Nanobody mutations against a bacterial lactoylglutathione lyase-like lyase

This site on a bacterial lactoylglutathione lyase-like lyase mixes aromatic and aliphatic side chains with charged ones, across strands and flanking loops. A nanobody has to cover the greasy surface without burying polar groups that then lack a partner. All structures and binding effects here are computed, not measured, so read them as predictions.

Target: MEIKKILTRLYVNDINTAIEFYKKLLNQDCDLRFKYTEMNLELAQIGNILILGGNHEALKPFKDTKATFLVDSVIEFREFLLKNDAVIVRDLKKVPTGMNLTVKHLDGTIVEYVEHKNINS

Starting nanobody: QVQLQESGGGSVQAGGSLRLSCVASGSISGIFSMDWYRQAPGKQRELVAGIIYNGDTDYGDFVKGRFTISRDNAKNTVYLQMDSLKPEDTAVYYCAANGFPIEGLDEQYWGHGTQVTVSS

In silico complex, binder last:
Amino acid sequence: MEIKKILTRLYVNDINTAIEFYKKLLNQDCDLRFKYTEMNLELAQIGNILILGGNHEALKPFKDTKATFLVDSVIEFREFLLKNDAVIVRDLKKVPTGMNLTVKHLDGTIVEYVEHKNINS
Amino acid sequence: QVQLQESGGGSVQAGGSLRLSCVASGSISGIFSMDWYRQAPGKQRELVAGIIYNGDTDYGDFVKGRFTISRDNAKNTVYLQMDSLKPEDTAVYYCAANGFPIEGLDEQYWGHGTQVTVSS
């Protein structure tokens, strides 16, 4: 059971301005940028920051989630979290890139747990 | 939008090698991961290999050790080096690109496929 990386989520209305600012602040390039056009939602990763950009309505379904934890096994984390008073917000979902899970920790913090696919799983 | 074009397929004898290429057009910086799939006649499409934006790779059990996936960002290209080919590797090979998944959202793009034929 290993956390590989923690991404802090930032929610902004103007993602272009935010990307320019955080590239300078962190002295790092934007690693990833992707747009869900029909949702008017855009994502960018710079180091350990995950920026979600959109208008208020586009951000509303995501805005309560504070972080993304990249992990080795969402199944093992799910078992651990449920034993430690976490509540499932969005249960295990298989996606083309692996598997994800969204939980509320015992302190009320909402986190998405993401496992990159293991082709043998 | 991302468009994918595979090349490098063909016919080879068992024990031979092939190198497949997948060239992406559009913005490759918006791609979270790229994969190779294959589909033999009468069989389900199966995942062969994948590479994510940071260079990490993974392979199916059947092909681990014989195939190598790699990425050249300067050329917007992903490769599949296939060595020690067997007749069972005969299939159409497809390149796929995956967008950034988030809380139940995902997008996937596919190439047209390239035929690989391995004869005894």
């Amino acid at each position: 059971m290993e956390i590989k990386k923690i991404l802090t989520r930032l929610y902004v209305n103007d993602i272009n301005t935010a990307i320019e600012f955080y590239k300078k602040l962190l002295n790092q390039d934007c690693d990833l940028r992707f747009k869900y056009t029909e949702m008017n939602l855009e994502l960018a990763q710079i180091g350990n920051i995950l920026i979600l950009g959109g208008n208020h309505e586009a951000l509303k379904p995501f805005k309560d989630t504070k972080a993304t934890f990249l992990v080795d096994s969402v199944i093992e984390f799910r078992e651990f979290l449920l034993k430690n008073d976490a509540v499932i917000v969005r249960d295990l979902k298989k996606v083309p890139t692996g598997m994800n899970l969204t939980v509320k920790h015992l302190d009320g913090t909402i986190v998405e747990y993401v496992e990159h696919k293991n082709i043998n799983s | 939008q991302v468009q994918l074009q595979e090349s490098g397929g063909g016919s080879v004898q068992a024990g031979g090698s092939l190198r497949l290429s997948c060239v992406a057009s559009g913005s490759i910086s918006g791609i979270f991961s790229m994969d190779w799939y294959r589909q033999a006649p009468g069989k389900q499409r199966e995942l062969v290999a994948g590479i994510i934006y940071n260079g990490d790779t993974d392979y199916g059990d059947f092909v681990k050790g014989r195939f190598t996936i790699s990425r050249d960002n300067a050329k917007n290209t992903v490769y599949l080096q296939m060595d020690s080919l067997k007749p069972e590797d005969t299939a159409v090979y497809y390149c796929a690109a995956n967008g950034f998944p988030i809380e139940g959202l995902d997008e996937q793009y596919w190439g047209h496929g390239t035929q690989v034929t391995v004869s005894s």

Numbering is sequential along each chain, not by an antibody scheme. Residues belong to the binder unless marked as the target's.

1. G104->F with E107->H, both in CDR3, probably leaves the binder holding far less tightly, by prediction. F104 keeps the backbone hydrogen bond to target K93 and adds packing against target P61, F62 and R90. H107 stays on target Y36 but trades target F34 for a hydrogen bond to target E38. Meanwhile Y53 loses target L32 and Q45, so the local gains may disturb the wider fit.

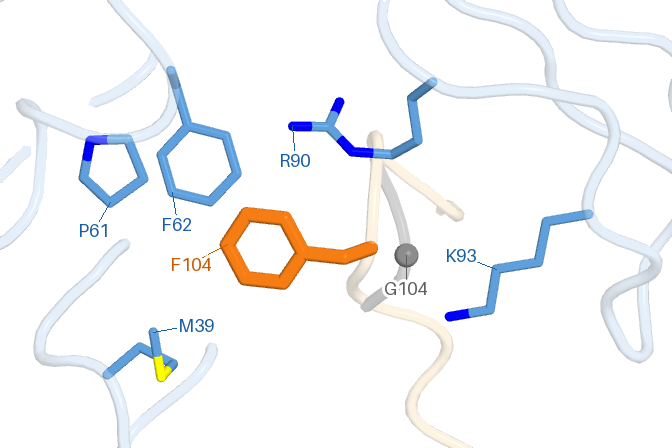
G104->F near target P61, F62, R90 and K93, with the old side chain gray, the new one orange and target residues blue. Here and below, any dashes link polar atoms that lie close in one sampled model; only those that persist from model to model count as bonds in the text.

2. The I31->R, I102->G mutant is modelled as a much weaker binder, with no reliable placement on the target. I31 in CDR1 only grazes target L32, whereas I102 in CDR3 rests against target R9, L43, L52 and F62. Removing that packing is the likelier cause, though neither mutation is tested alone.

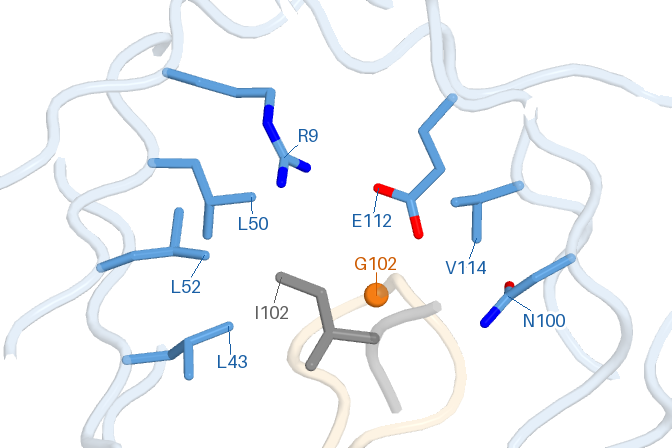
I102->G among target R9, L43, L50 and L52.

3. It seems that I52->F, F100->Y and E107->L together favor predicted binding, and this mutant replaces the start as the running best. In CDR2, F52 packs against target H116, which isoleucine hardly reaches. Y100 keeps the ring contacts with target L32, F34, L43 and L50 and, now bearing a hydroxyl, hydrogen-bonds to target Q45. L107 offers target F34 and Y36 a nonpolar neighbor in place of an acid. Any of these could contribute.

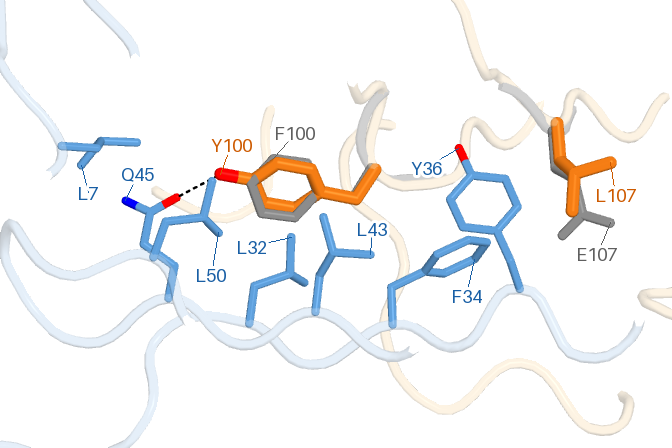
F100->Y and E107->L with target L32, F34, Y36 and Q45.

4. For Y100->S, G104->D and L105->Y, predicted affinity falls far below the running best, and no dependable complex emerges. Serine cannot cover the hydrophobic patch under Y100, and tyrosine may fit poorly where L105 meets target Y36, M39 and F62. The individual effects remain unresolved.

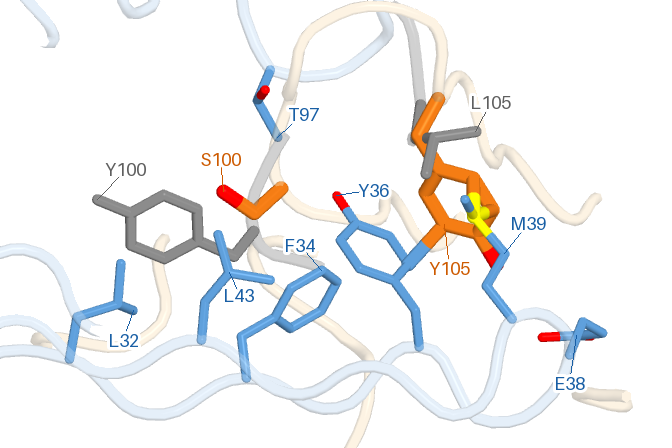
Y100->S and L105->Y with target F34, Y36, M39 and L43.

5. Following D106->Y in CDR3, the binder is expected to bind more tightly, and the mutation is kept. Both residues contact target V95 and P96, but an aromatic ring plausibly suits these nonpolar partners better than a carboxylate, which is costly to strip of water. Elsewhere, F52 reaches target T97 and the E103 backbone bonds to target R90.

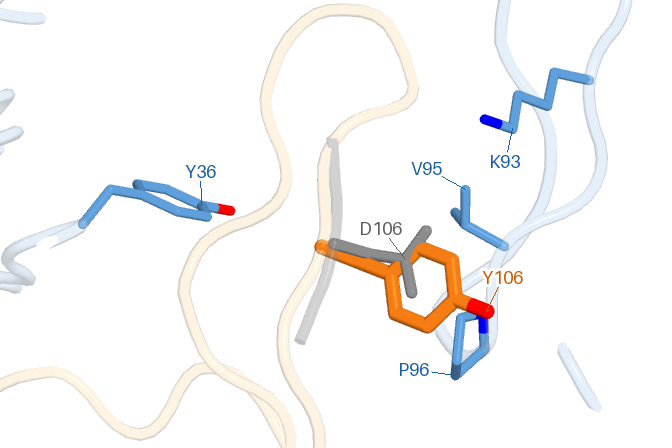
D106->Y beside target K93, V95 and P96.

6. The reversions F52->I, Y100->F and Y106->D greatly loosen the predicted grip. Position 52 lets go of target T97 and H116, and position 100 loses its hydrogen bond to target Q45. D106 forms a salt bridge with target K93, apparently too little to compensate.

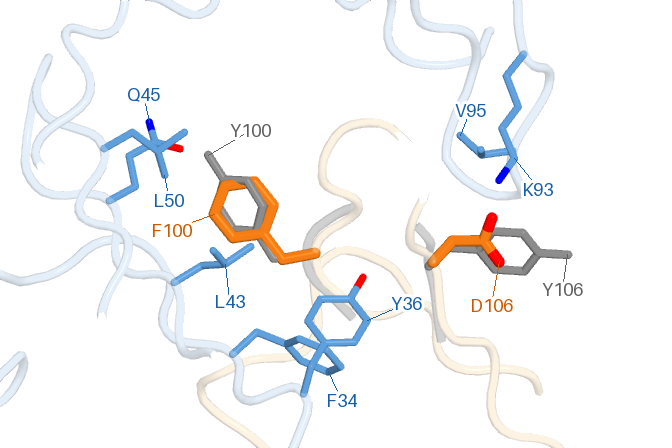
Y100->F and Y106->D with target F34, Q45, K93 and V95.

7. G104->D with L107->N probably leaves computed binding about as tight, so the running best stands. D104 packs against target K93, replacing glycine's backbone bonds to target K93 and N100. N107 contacts target F34 and Y36 as leucine does. Unless opposing effects cancel, neither glycine nor leucine is essential here.

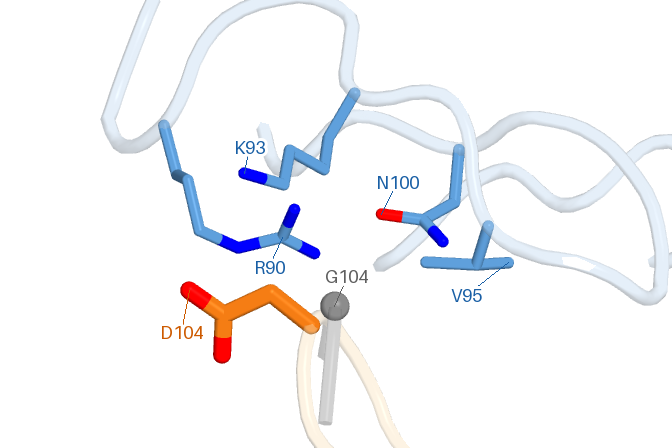
G104->D near target R90, K93 and N100.

8. The N98->I, Q108->R mutant, changed at both ends of CDR3, is modelled as a stronger binder and becomes the running best. I98 keeps contact with target T97 and extends to target P96, a reasonable match for a branched hydrocarbon. R108 leaves that proline to hydrogen-bond with the backbone of target S121. D58 also gains a salt bridge to target K117, so some of the benefit may be indirect.

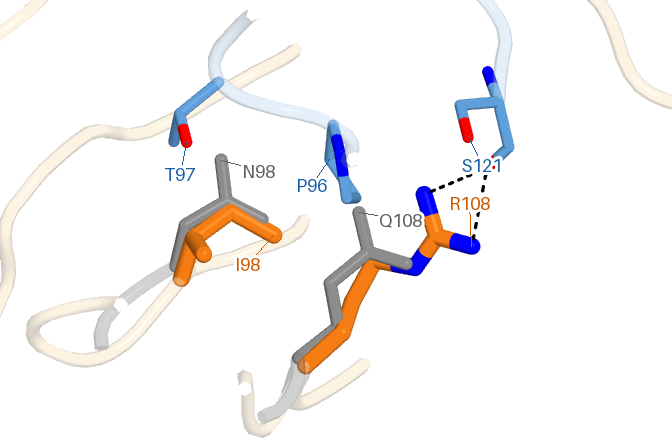
N98->I and Q108->R with target P96, T97 and S121.

9. Placed in the running best, I31->L and I98->V appear unfavorable to predicted binding. Their own contacts do not explain it: position 31 still skims target L32, and V98 still meets target P96 and T97. The loss of hydrogen bonds between S29 and the backbone of target R33 may matter.

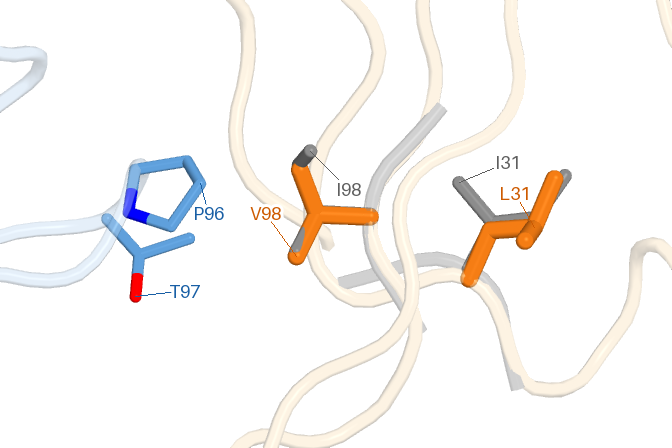
The I98->V, I31->L mutant with target P96 and T97.

10. For Y100->K, predicted affinity declines steeply, and the binder finds no convincing pose. This single mutation isolates position 100. Lysine presumably fails because it removes the ring and brings a charge to the greasy patch of target L32, F34, L43 and L50.

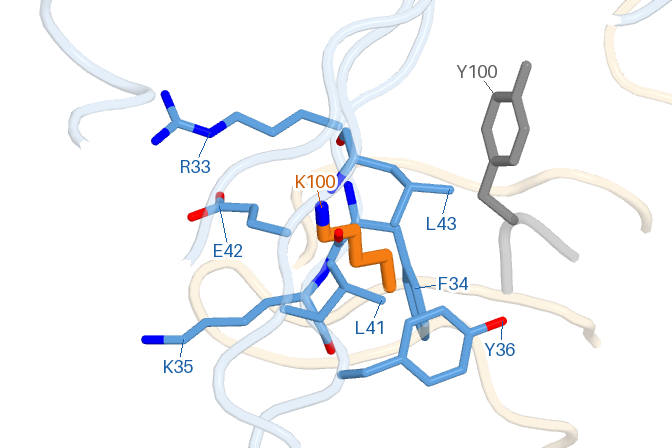
Y100->K laid onto the earlier design's pose, near target F34, Y36 and L43.

11. Following D35->F in CDR1 and Y109->S in CDR3, the binder is expected to bind far less tightly. F35 touches target P96 but gives up the aspartate's hydrogen bond to target N118. S109 loses the ring contact with target F34 and finds no steady replacement. S29 and G30 also lose bonds to target R33, which suggests that CDR1 shifts.

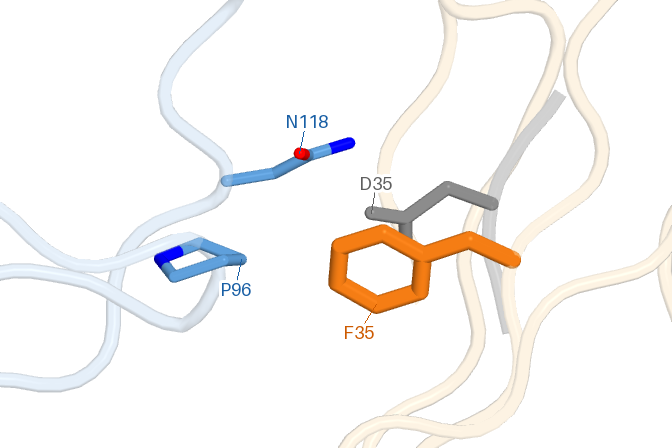
D35->F with target P96 and N118.

12. G99->I in CDR3 loosens the modelled grip sharply. Isoleucine packs against target F34, which glycine only brushes, but F52 and D58 lose their packing with target K117, and framework L47 leaves target N120. A branched side chain may distort the loop or tilt the binder, costing more than it gains.

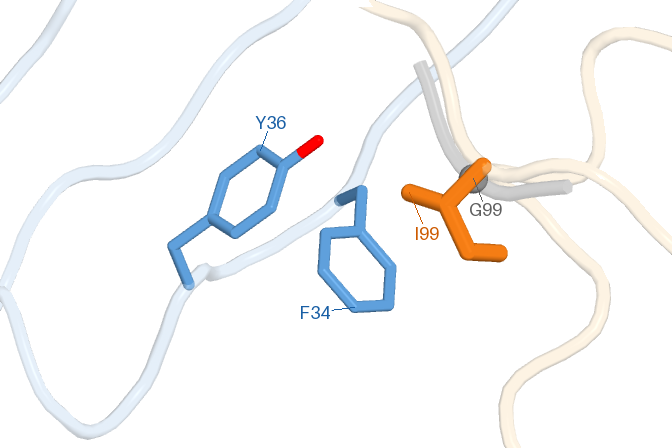
G99->I beside target F34 and Y36.

13. F52->Q, D58->T and R108->T probably leave the binder holding less tightly in the model. Q52 scarcely meets the surface that F52 covers, made of target T97, H116, K117 and N118. T58 in CDR2 retains the bond to the backbone of target N118 but cannot form the salt bridge with target K117, and T108 loses target S121. Each loss is a plausible contributor.

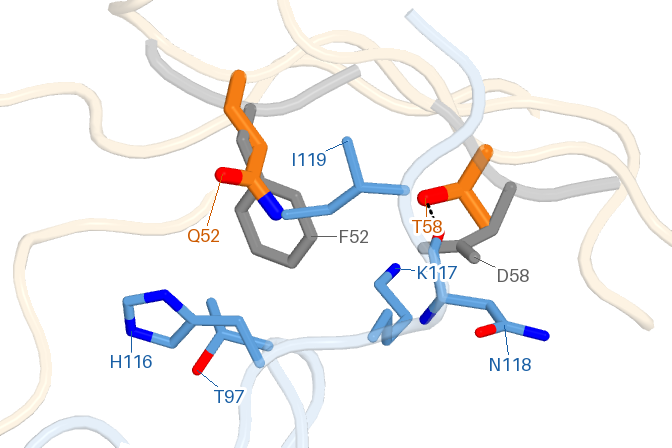
D58->T and F52->Q with target H116, K117 and N118.

14. The G30->Q, I102->R mutant is predicted to be a far weaker binder, with no trustworthy complex to inspect. In the running best, G30 in CDR1 pairs backbone to backbone with target R33, and I102 lies against target L43 and F62. Glutamine could upset that pairing, while arginine brings bulk and charge to a nonpolar contact.

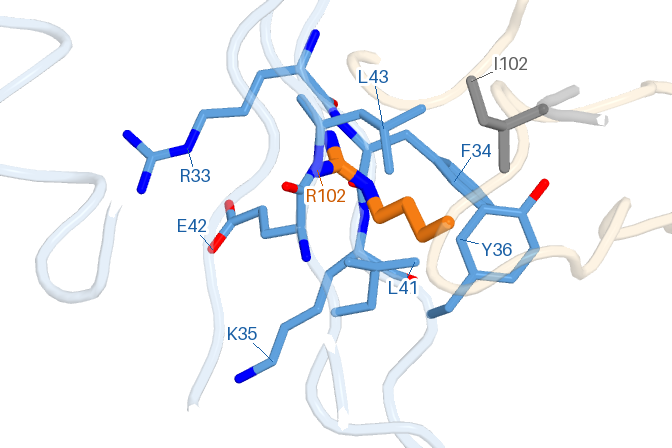
I102->R laid onto the earlier design's pose, with target F34, Y36 and L43.

15. Y100->K, Y106->R and L107->H seem highly unfavorable to predicted binding, and no pose is credible. All three replace residues lying on nonpolar or aromatic target surface with more polar ones. Y100->K has a similar effect alone, so this says little about the other two.

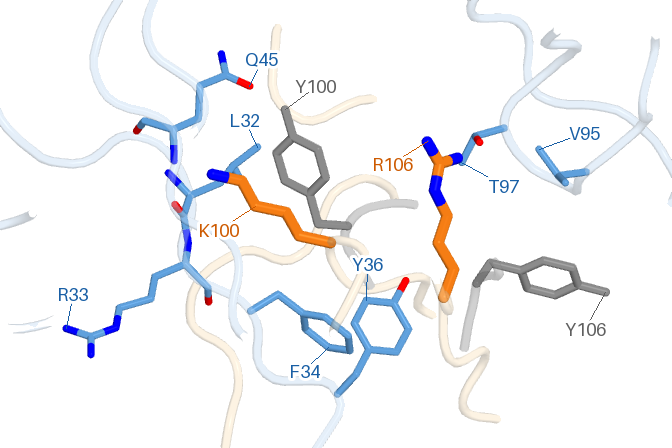
Y100->K and Y106->R laid onto the earlier design's pose, with target L32, F34, Y36 and V95.

16. For Y106->D alone, computed affinity drops far below the running best. Aspartate keeps target P96 but loses target V95, and the hydrogen bonds from S29 to target R33 and from D35 to target N118 disappear. Together with mutant 5, this suggests that the spot prefers a ring to an acid.

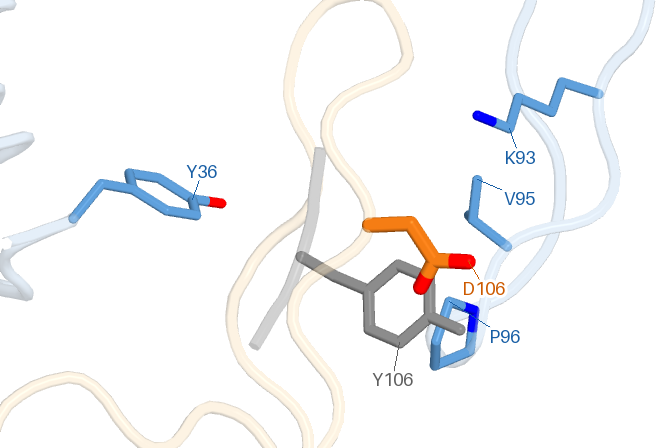
Y106->D beside target K93, V95 and P96.

The best design overall is mutant 8, which carries I52->F, N98->I, F100->Y, D106->Y, E107->L and Q108->R. It is predicted to bind far better than the start, and its interface is modelled with confidence.

Final nanobody: QVQLQESGGGSVQAGGSLRLSCVASGSISGIFSMDWYRQAPGKQRELVAGIFYNGDTDYGDFVKGRFTISRDNAKNTVYLQMDSLKPEDTAVYYCAAIGYPIEGLYLRYWGHGTQVTVSS

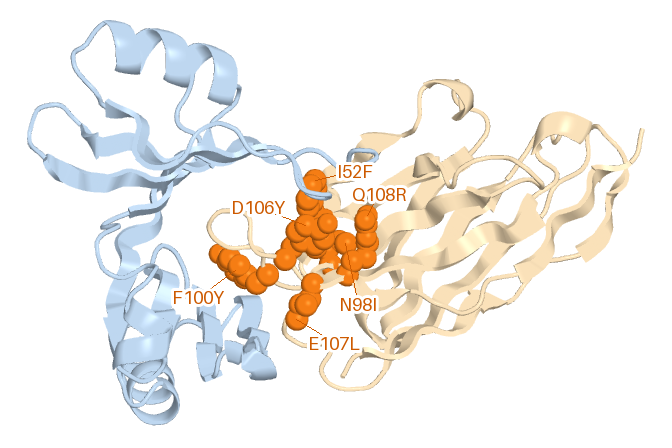
The final complex, with the target pale blue, the binder pale orange and side chains that differ from the start as orange spheres.

So what does this target want? The predictions favor a largely hydrophobic CDR3, most clearly with aromatic rings at 100, against target L32, F34, L43 and L50, and at 106, against target V95 and P96. They also favor keeping glycine at 99. Combined mutations give less direct support for aliphatic residues at 98, 102 and 105 and rings at 52 and 109, while 104 and 107 appear to tolerate some polar replacements.

Around that core, the favored design pairs D35 with target N118, D58 with target K117, R108 with target S121, and the S29 and G30 backbone with target R33. E103 forms a salt bridge to target R9, though no mutant tests it. The predictions argue against lysine at 100, aspartate at 106, bulk at 99 and, less certainly, glycine or arginine at 102. They also disfavor gaining a local contact at the expense of the wider fit.